# Shaping an antibody against a mycobacterial carrier domain

A tryptophan in a helix near the target's N terminus is the most distinctive residue of this binding site. The target is the carrier domain of phthioceranic/hydroxyphthioceranic acid synthase from Mycobacterium bovis, and the binder is an antibody Fv. All structures and outcomes here are model predictions, with nothing measured experimentally.

Target sequence: DEWPARLRQLVAEQVSLILRRTVDPDRPLPEYGLDSLGALELRTRIETETGIRLAPKNVSATVRGLADHLYEQLAPDDAPAAALSSQ

Starting binder: VH: EVQLVESGGGLVKPGGSLRLSCAASGFTLNNGAMHWVRQAPGKGLEWVSSIILVFGRSYYADSVKGRFTISRDNSGNSLFLQMNSLRVEDTAVYYCARLTVVKPSPDDRELFHNWGQGTLVTVSS VL: QSVLTQTPSASGTPGQRVTISCSGSRSILREMEVYWFQQFPGAAPQLLIYRDDERYSGVPARFSGSKSDTSASLAISGLRSEDEAHYYCAAAGGNGVRFVFGGGTKVTVL

Predicted starting complex, target first:
Amino acid sequence: DEWPARLRQLVAEQVSLILRRTVDPDRPLPEYGLDSLGALELRTRIETETGIRLAPKNVSATVRGLADHLYEQLAPDDAPAAALSSQ
Amino acid sequence: EVQLVESGGGLVKPGGSLRLSCAASGFTLNNGAMHWVRQAPGKGLEWVSSIILVFGRSYYADSVKGRFTISRDNSGNSLFLQMNSLRVEDTAVYYCARLTVVKPSPDDRELFHNWGQGTLVTVSS
Amino acid sequence: QSVLTQTPSASGTPGQRVTISCSGSRSILREMEVYWFQQFPGAAPQLLIYRDDERYSGVPARFSGSKSDTSASLAISGLRSEDEAHYYCAAAGGNGVRFVFGGGTKVTVL
């Protein structure tokens, strides 16, 4: 599954909506002009898409860093029971 | 306007299976998280399972792991809980719910708190 | 072992203030947002409080929430007979999608 890449894509999409441009995933978002209001908006957009509450103090400075942090917060899901029952 | 309606509950013997459905109306199940919560007769609330809809990532309480599967049907705007290897202690009213409240984004996509009315599952010989 | 512990009952007469407590570990309550639910017999739960102290839409101001590092509280001021119900605290777990519920508190209006 391409789970980490899909998470990075989600984050990049929400950043692009706020900044109205694509960004280098490894370049600090403040260098693109993301201020504290924009960071709050980004948090809200990700929370709306995922339905989870993000840790308030831990907004990474880059798309990749934020996506990696979210991946660790969300941890791999449990194995599906349907896969087990097909055996 | 916003409504969740569970169905599929009933009486089943230990070791049996049941599939619960939760039909959503007034909103589309395309983002946010959905949850199953159960309540044994005379007991408190117990979280069972969740799914993050944009990724299809699912999570389970230890008590149901390996036996229950949460899923959704994009075309029918419905959430499901497949329950296998049922035990007497799974007897409960099962609710589907949107638990997390998120204020509207700039795109005006709000996550409202909502519960269904519940469907009773009885596991008995 | 329950992560969130509630006393099983509380009571008061109309007009009194009733406080319901919900105890948890310091690290969990500092990091997680507390929710409070009201449940009448035969009905689904209803949200009263989210984010520790914010009232959900339509909830009367006599309901209030607060939280410290090890405890969360729901206060009902001006108790009314219609407040007789079970009350549950809950917290979203570390990944934000796993919820933990307290055992519930039955509030009786005398």
């Amino acid at each position: 599954d391409e789970w980490p890449a899909r998470l990075r894509q989600l984050v990049a999409e929400q950043v692009s909506l706020i900044l109205r441009r694509t960004v280098d995933p490894d370049r600090p978002l403040p260098e693109y002009g993301l201020d504290s209001l924009g960071a709050l908006e980004l948090r809200t957009r990700i929370e709306t898409e995922t339905g989870i509450r993000l840790a308030p103090k831990n907004v990474s400075a880059t798309v990749r860093g934020l996506a990696d942090h979210l991946y660790e917060q969300l941890a791999p899901d449990d194995a599906p029971a349907a896969a087990l029952s097909s055996q | 306007e916003v409504q969740l309606v569970e169905s599929g509950g009933g009486l089943v013997k230990p070791g049996g299976s049941l599939r619960l459905s939760c039909a959503a109306s007034g909103f589309t199940l395309n983002n946010g998280a959905m949850h199953w919560v159960r309540q044994a007769p005379g007991k408190g609330l117990e979280w069972v399972s969740s799914i993050i809809l944009v990724f299809g990532r699912s999570y389970y309480a230890d008590s149901v792991k390996g036996r229950f599967t949460i899923s959704r049907d994009n075309s029918g705007n419905s959430l499901f809980l497949q329950m296998n290897s049922l035990r007497v202690e799974d007897t409960a009213v099962y609710y589907c719910a949107r638990l997390t409240v998120v204020k509207p984004s700039p795109d005006d996509r709000e996550l409202f708190h909502n519960w269904g009315q519940g469907t009773l599952v009885t596991v008995s010989s | 072992q329950s992560v969130l512990t509630q006393t099983p009952s509380a009571s008061g007469t109309p007009g009194q203030r009733v406080t319901i407590s919900c105890s948890g570990s310091r690290s969990i309550l500092r990091e997680m947002e507390v929710y409070w639910f009201q449940q009448f017999p035969g009905a689904a739960p209803q949200l009263l409080i989210y984010r520790d102290d914010e009232r959900y839409s339509g909830v009367p101001a006599r309901f209030s929430g607060s939280k410290s590092d090890t405890s969360a509280s729901l206060a009902i001021s001006g108790l009314r007979s219609e407040d007789e119900a079970h009350y549950y605290c809950a917290a979203a777990g570390g990944n934000g999608v796993r919820f933990v519920f307290g055992g519930g508190t039955k509030v009786t209006v005398l």

H: and L: mark the binder's heavy and light chains, each numbered sequentially; residues without a prefix belong to the target. Each design is compared with the parent sequence, the best so far, which stays unless a replacement is stated.

## H:Ile52Trp

Is this binder improved by H:Ile52Trp?

Result: It appears not; predicted binding worsens. In CDR-H2, isoleucine rests against Thr50, Ile52 and Leu74. Tryptophan keeps the latter pair and hydrogen-bonds to the Thr50 backbone, but the binder shifts and CDR-H1 loses Glu49 and Gly51. The ring is probably too bulky.

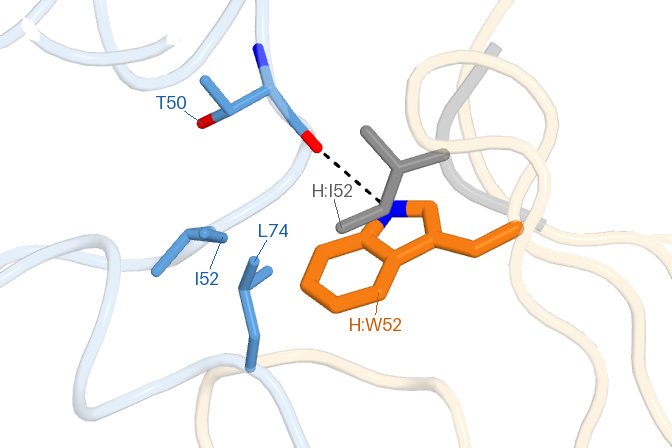
H:Ile52Trp beside Thr50, Ile52 and Leu74, with the old side chain gray, the new one orange and target residues blue. Dashes in these pictures mark polar contacts in a single prediction; the text follows the consensus of the predictions, so the two can differ.

## H:Val102Glu

Is H:Val102Glu affinity-enhancing, affinity-reducing or neutral?

Result: Strongly affinity-reducing, by prediction. This CDR-H3 valine lies against Glu47 and Thr48, whereas the variant cannot be placed reliably. A carboxylate beside Glu47 plausibly causes repulsion.

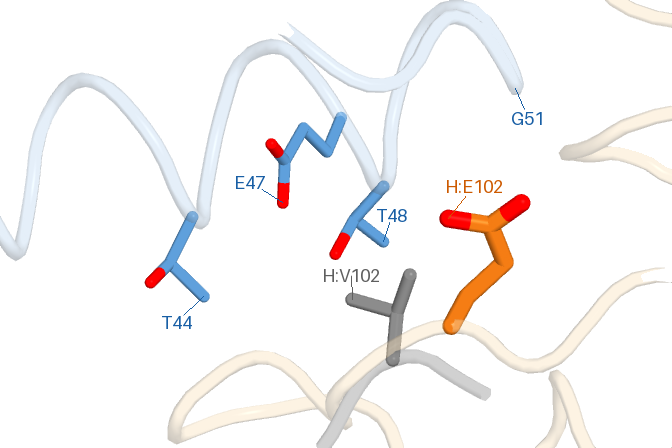
H:Val102Glu with Thr44, Glu47, Thr48 and Gly51.

## H:Tyr59Trp

Does H:Tyr59Trp disrupt association with the target?

Result: Yes, predicted association weakens. The CDR-H2 tyrosine hydrogen-bonds to the Leu74 backbone and touches Asp77. Tryptophan merely leans on Leu74, and the shifted binder loses packing at Gly51. The hydroxyl seems to help position the antibody.

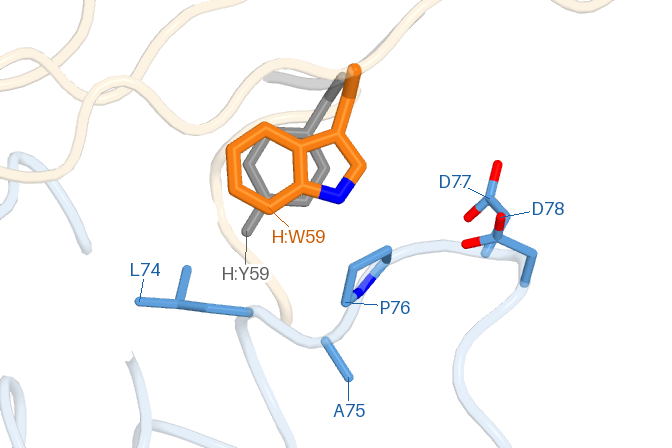
H:Tyr59Trp with the Leu74 to Asp78 stretch.

## H:Ala33Glu

Should we worry that H:Ala33Glu might wreck binding?

Result: Yes, binding is predicted to worsen greatly. The CDR-H1 alanine sits against Gly51, and glutamate leaves no dependable binding arrangement. So close to the target's backbone, there is probably little room for a long, charged side chain.

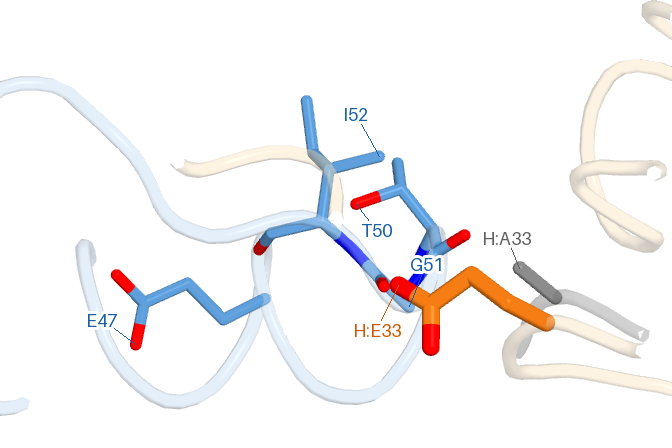
H:Ala33Glu laid onto the earlier pose, with Glu47, Thr50, Gly51 and Ile52.

## H:Ser105Thr

H:Ser105Thr: keep or toss?

Result: Either; predicted binding is about the same, so the parent sequence stays. This CDR-H3 serine has no stable target contact. Threonine, a methyl group larger, reaches Thr44, apparently to little benefit.

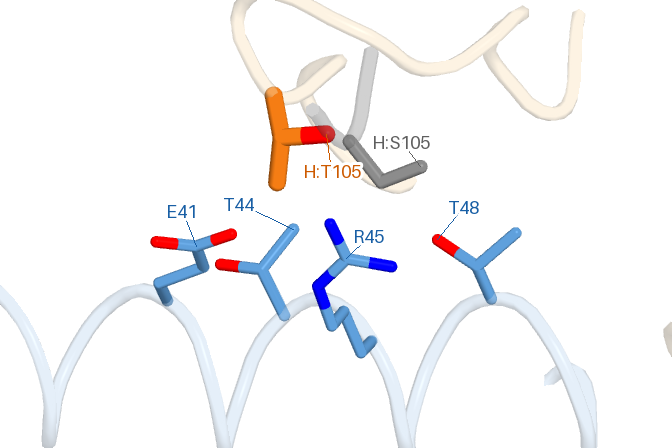
H:Ser105Thr with Glu41, Thr44, Arg45 and Thr48.

## H:Lys103Arg + H:Asp108Thr

Is this binder improved by H:Lys103Arg + H:Asp108Thr?

Result: It appears so; predicted binding improves, and this becomes the parent sequence. In CDR-H3, lysine only grazes Thr44 and Thr48, while arginine forms a backbone hydrogen bond with Thr48. H:108 makes no lasting contact either way. H:Leu111 leaves Thr48, but L:Arg51 settles against Arg53 and L:Arg98 gains a salt bridge with Asp78. Neither mutation can be credited alone.

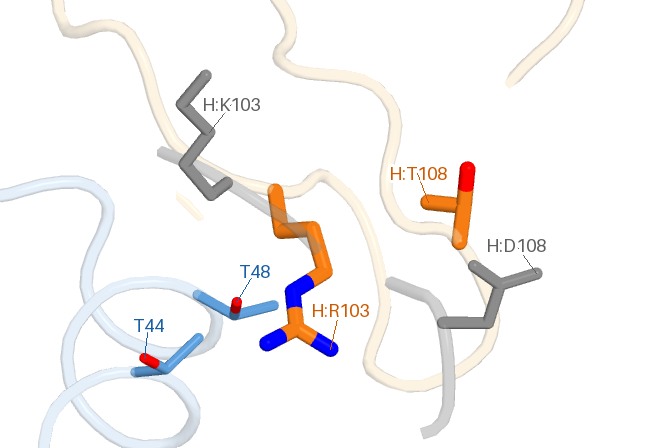
H:Lys103Arg + H:Asp108Thr with Thr44 and Thr48, the old binder laid onto the new pose.

## H:Arg103Leu + L:Ser27Met

Does H:Arg103Leu + L:Ser27Met enhance, reduce or preserve affinity?

Result: It reduces predicted affinity. Leucine gives up the Thr48 hydrogen bond and only brushes the target. L:27, in CDR-L1, stays unengaged. The binder moves, losing salt bridges to Asp78 and H:Thr100's packing on Gly51. Either mutation could contribute.

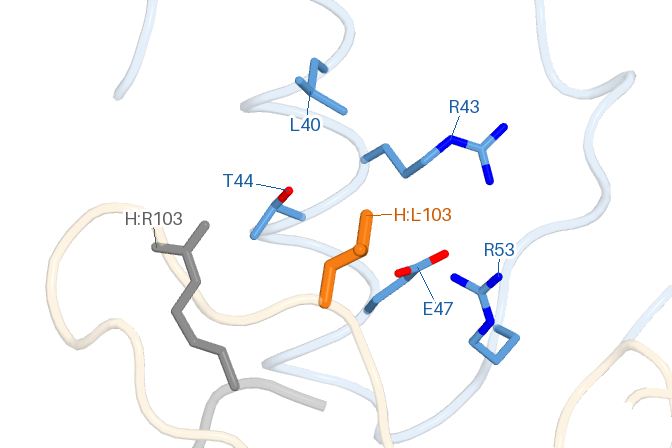
H:Arg103Leu with Leu40, Arg43, Thr44, Glu47 and Arg53, the old binder laid onto the new pose.

## H:Glu110Phe

Does H:Glu110Phe disrupt association?

Result: No, predicted association is promoted, and this becomes the parent sequence. Neither residue at this CDR-H3 position holds the target, so the effect is presumably indirect, perhaps through loop shape. As the pose changes, H:Phe55 reaches Thr50 and L:Asn95 forms a backbone hydrogen bond with Gln73. The H:Arg103 bond to Thr48 and the L:Arg98 salt bridge disappear, suggesting neither is essential.

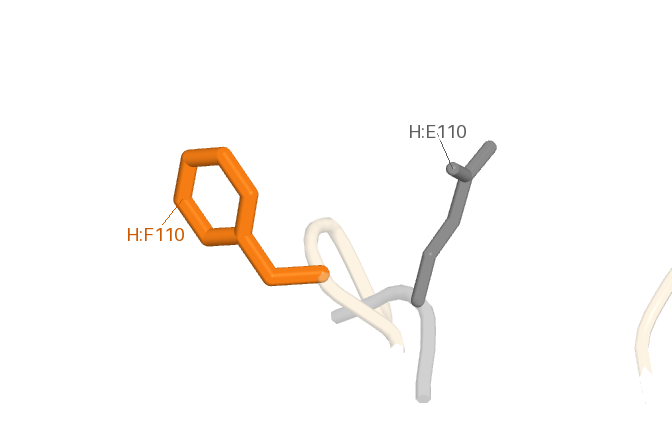
H:Glu110Phe, with no target residue close enough to draw.

## H:Thr100Ala + H:Phe110Arg

Is there reason to fear for binding with H:Thr100Ala + H:Phe110Arg?

Result: Yes, binding is predicted to worsen. The CDR-H3 threonine touches Gly51 and hydrogen-bonds to its backbone; alanine, lacking a hydroxyl, scarcely reaches it. H:110 remains out of contact, and the shifted CDR-H2 loses contacts with Thr50, Ile52 and Ala75. The missing Gly51 bond is a plausible cause, but the mutations are not separated.

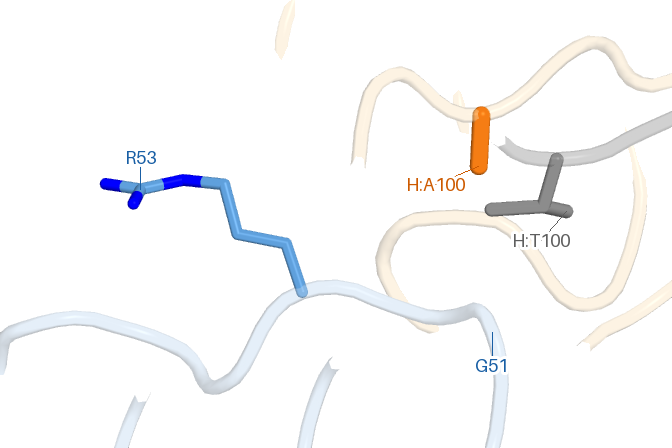
H:Thr100Ala with Gly51 and Arg53.

## H:Asn31Ser

H:Asn31Ser: keep or toss?

Result: Toss; predicted binding is far worse. Both residues touch Glu49 from CDR-H1, so the local contact does not explain the drop. The binder does shift, costing CDR-H2 contacts with Thr50, Ala75 and Asp77.

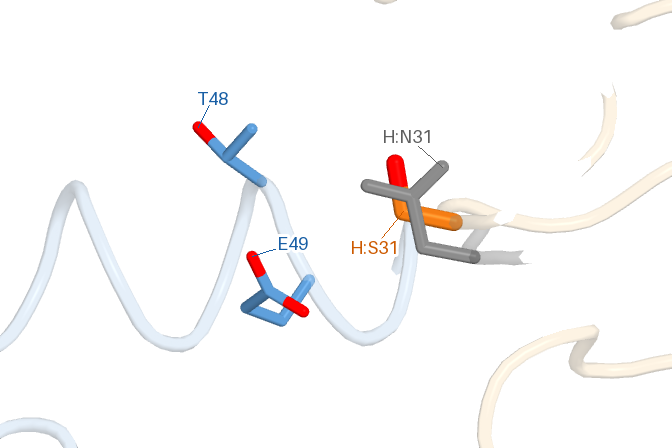
H:Asn31Ser with Thr48 and Glu49.

## H:Ile52Ser + H:Pro104Leu

Is this binder improved by H:Ile52Ser + H:Pro104Leu?

Result: It appears not; predicted binding worsens sharply, with no trustworthy placement. Serine removes the hydrocarbon that meets Thr50, Ile52 and Leu74. The proline has no regular target contact but may stiffen CDR-H3. Either loss could be responsible.

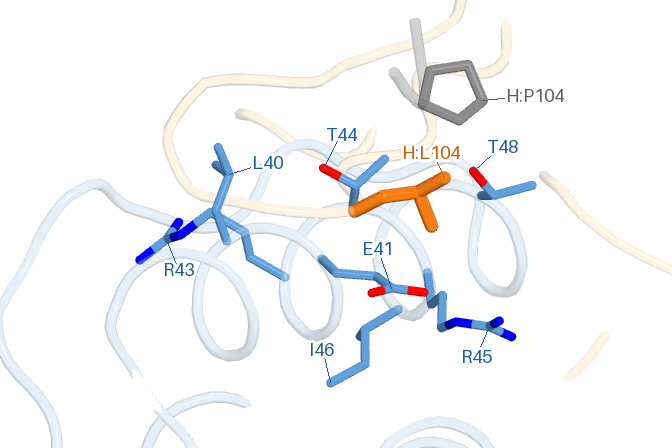
H:Pro104Leu laid onto the earlier pose, with target residues including Leu40, Thr44 and Thr48.

## H:Phe112Tyr

Is H:Phe112Tyr affinity-enhancing, affinity-reducing or neutral?

Result: Strongly affinity-reducing in the model. Neither ring engages the target, yet H:Arg57 loses its Ala75 hydrogen bond and H:Tyr59 leaves Asp77. The added hydroxyl may disturb packing at the base of CDR-H3, though the contacts do not show how.

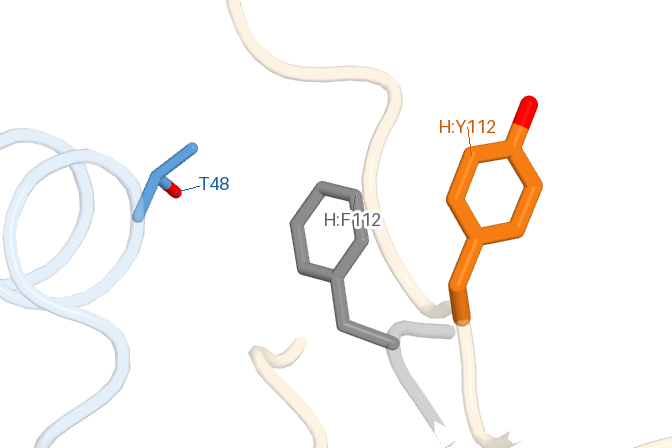
H:Phe112Tyr with Thr48.

## H:Val54Asp + L:Ser27Trp

Does H:Val54Asp + L:Ser27Trp disrupt association?

Result: Yes, predicted association is severely disrupted, and the binder's position becomes uncertain. The CDR-H2 valine nestles against Glu49 and Thr50, with a backbone hydrogen bond to Arg6; the serine only skims Leu84. Aspartate near Glu49 may be repelled, but the bulky tryptophan could also interfere.

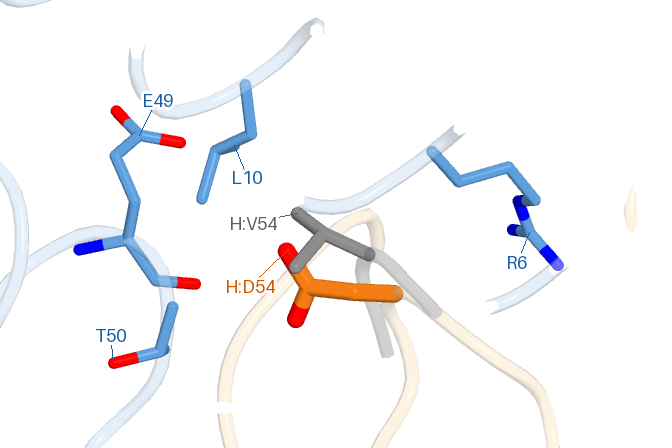
H:Val54Asp with Arg6, Leu10, Glu49 and Thr50.

## H:Gly32Gln

Should we worry about binding with H:Gly32Gln?

Result: Yes, binding is predicted to be much worse. This CDR-H1 glycine shares a backbone-to-backbone hydrogen bond with Glu49. Glutamine loses it and only grazes Thr50 and Gly51. The displaced binder forms new backbone bonds to Gly51 and Arg53 but loses those to Gln73 and Ala75. Glycine probably permits a closer approach.

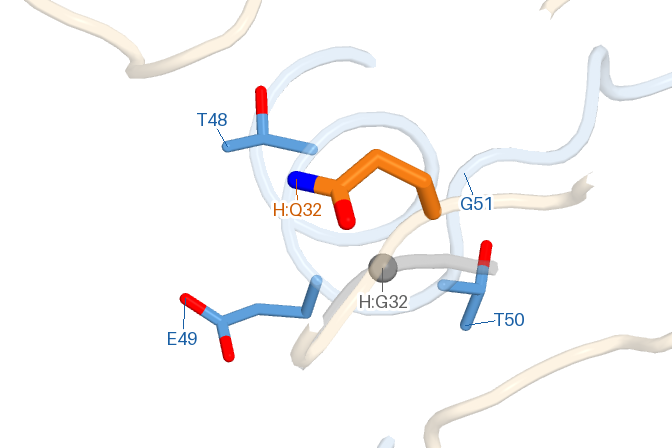
H:Gly32Gln with Thr48, Glu49, Thr50 and Gly51.

## L:Gly94Gln

L:Gly94Gln: keep or toss?

Result: Toss; predicted binding falls steeply. The CDR-L3 glycine lightly touches Gln73 and Leu84, and glutamine holds nothing steadily. That small change hardly explains the outcome; the loop may need glycine's flexibility.

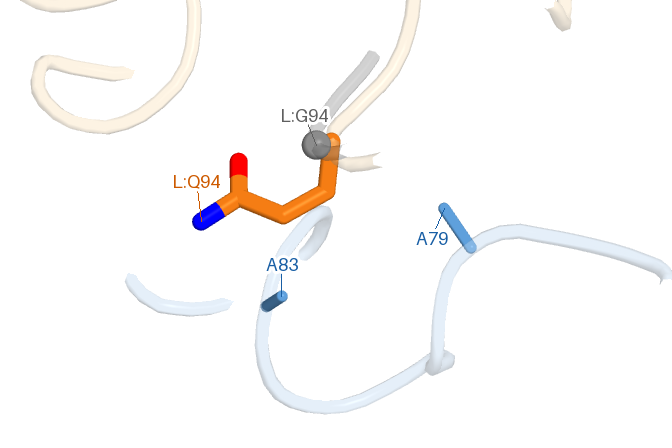
L:Gly94Gln with Ala79 and Ala83.

## H:Val102Ile + L:Arg51Gly

Is this binder improved by H:Val102Ile + L:Arg51Gly?

Result: It appears not; predicted binding hardly changes. Isoleucine loses valine's contact with Glu47, while glycine in CDR-L2 removes a positive charge close to Arg53. H:Arg57 also loses its Ala75 bond. Relieved repulsion may offset these losses, or each change may matter little.

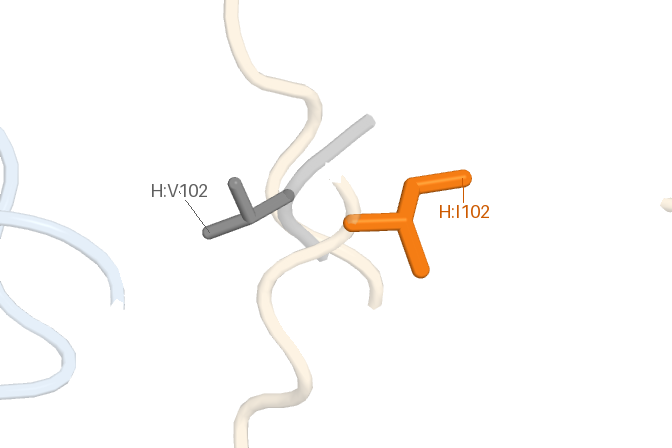
H:Val102Ile, with the old binder laid onto the new pose and no target residue close enough to draw.

## H:Phe55Ile

Does H:Phe55Ile enhance, reduce or preserve affinity?

Result: It enhances predicted affinity and becomes the parent sequence. The CDR-H2 phenylalanine contacts Trp3, Arg6, Leu7, Leu10 and Thr50; isoleucine retains Trp3, Arg6 and Leu7. The binder shifts, bringing H:Val102 onto Gly51. L:Gly94 takes over the Gln73 backbone bond from L:Asn95, which now pairs with the Arg53 backbone. A smaller hydrophobic side chain may let the other loops seat better.

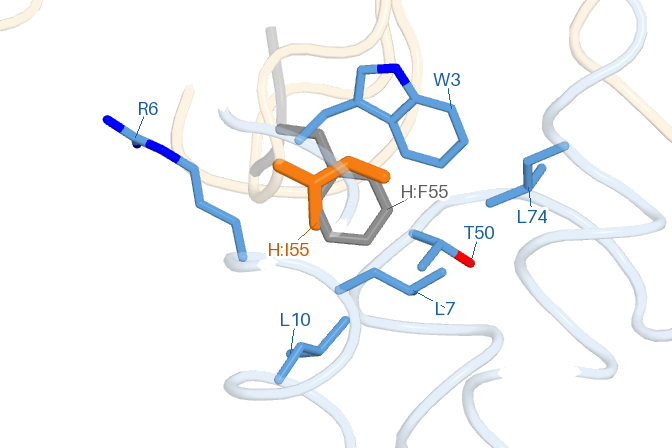
H:Phe55Ile with Trp3, Arg6, Leu7, Leu10, Thr50 and Leu74.

## H:Arg57Glu

Does H:Arg57Glu disrupt association?

Result: Yes, predicted association is badly disrupted. The CDR-H2 arginine lies against Trp3, hydrogen-bonds to the Leu74 and Ala75 backbones and forms a salt bridge with Asp77. Glutamate touches and hydrogen-bonds to Trp3 but loses the rest, and the binder shifts. Backbone carbonyls and an aspartate likely favor a positive hydrogen-bond donor.

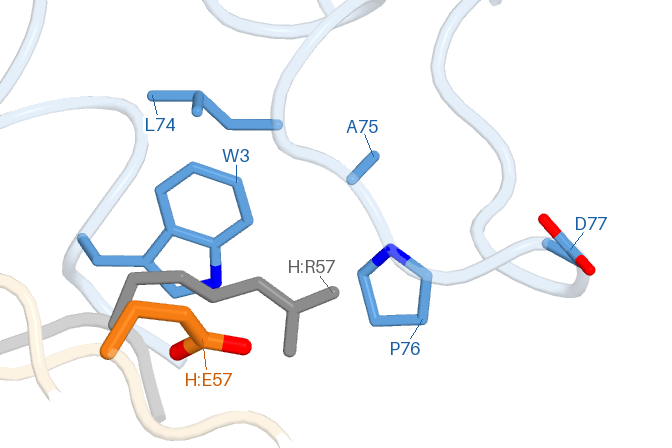
H:Arg57Glu with Trp3, Leu74, Ala75, Pro76 and Asp77.

## What this target wants

The best design carries H:Phe55Ile + H:Lys103Arg + H:Asp108Thr + H:Glu110Phe. It is predicted to bind far better than the starting binder, with a confidently modelled interface.

Final binder: VH: EVQLVESGGGLVKPGGSLRLSCAASGFTLNNGAMHWVRQAPGKGLEWVSSIILVIGRSYYADSVKGRFTISRDNSGNSLFLQMNSLRVEDTAVYYCARLTVVRPSPDTRFLFHNWGQGTLVTVSS VL: QSVLTQTPSASGTPGQRVTISCSGSRSILREMEVYWFQQFPGAAPQLLIYRDDERYSGVPARFSGSKSDTSASLAISGLRSEDEAHYYCAAAGGNGVRFVFGGGTKVTVL

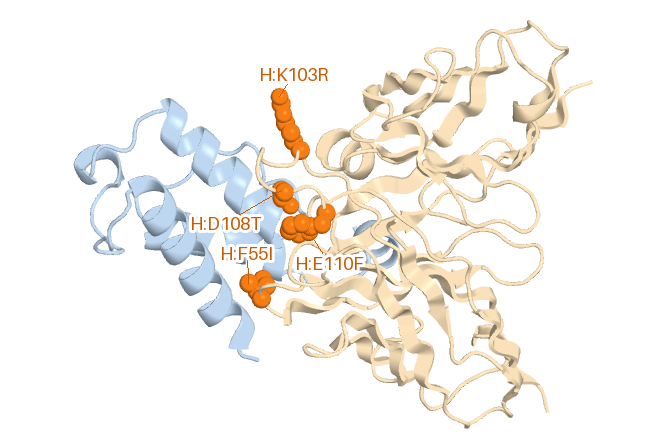
The whole final complex, with the target pale blue, the binder pale orange and side chains that differ from the start as orange spheres.

The predictions favor medium-sized hydrophobic side chains in CDR-H2: H:Ile55 against Trp3, Arg6 and Leu7, H:Val54 against Leu10 and Glu49, and H:Ile52 against Thr50 and Leu74. Beside them, they favor donors for the Leu74 to Asp77 stretch, namely positively charged H:Arg57 and the hydroxyl of H:Tyr59.

Along Glu49 to Gly51, they favor close backbone contact through small H:Gly32 and H:Ala33, flanked by H:Asn31, the H:Thr100 hydroxyl and nonpolar H:Val102. In the light chain, L:Gly94 and L:Asn95 hydrogen-bond to Gln73 and Arg53. H:Phe110 and H:Phe112 are favored despite having no steady target contact.

The predictions argue against acidic residues at H:33, H:57, H:102 and possibly H:54, tryptophan at H:52 or H:59, and glutamine in place of H:Gly32 or L:Gly94.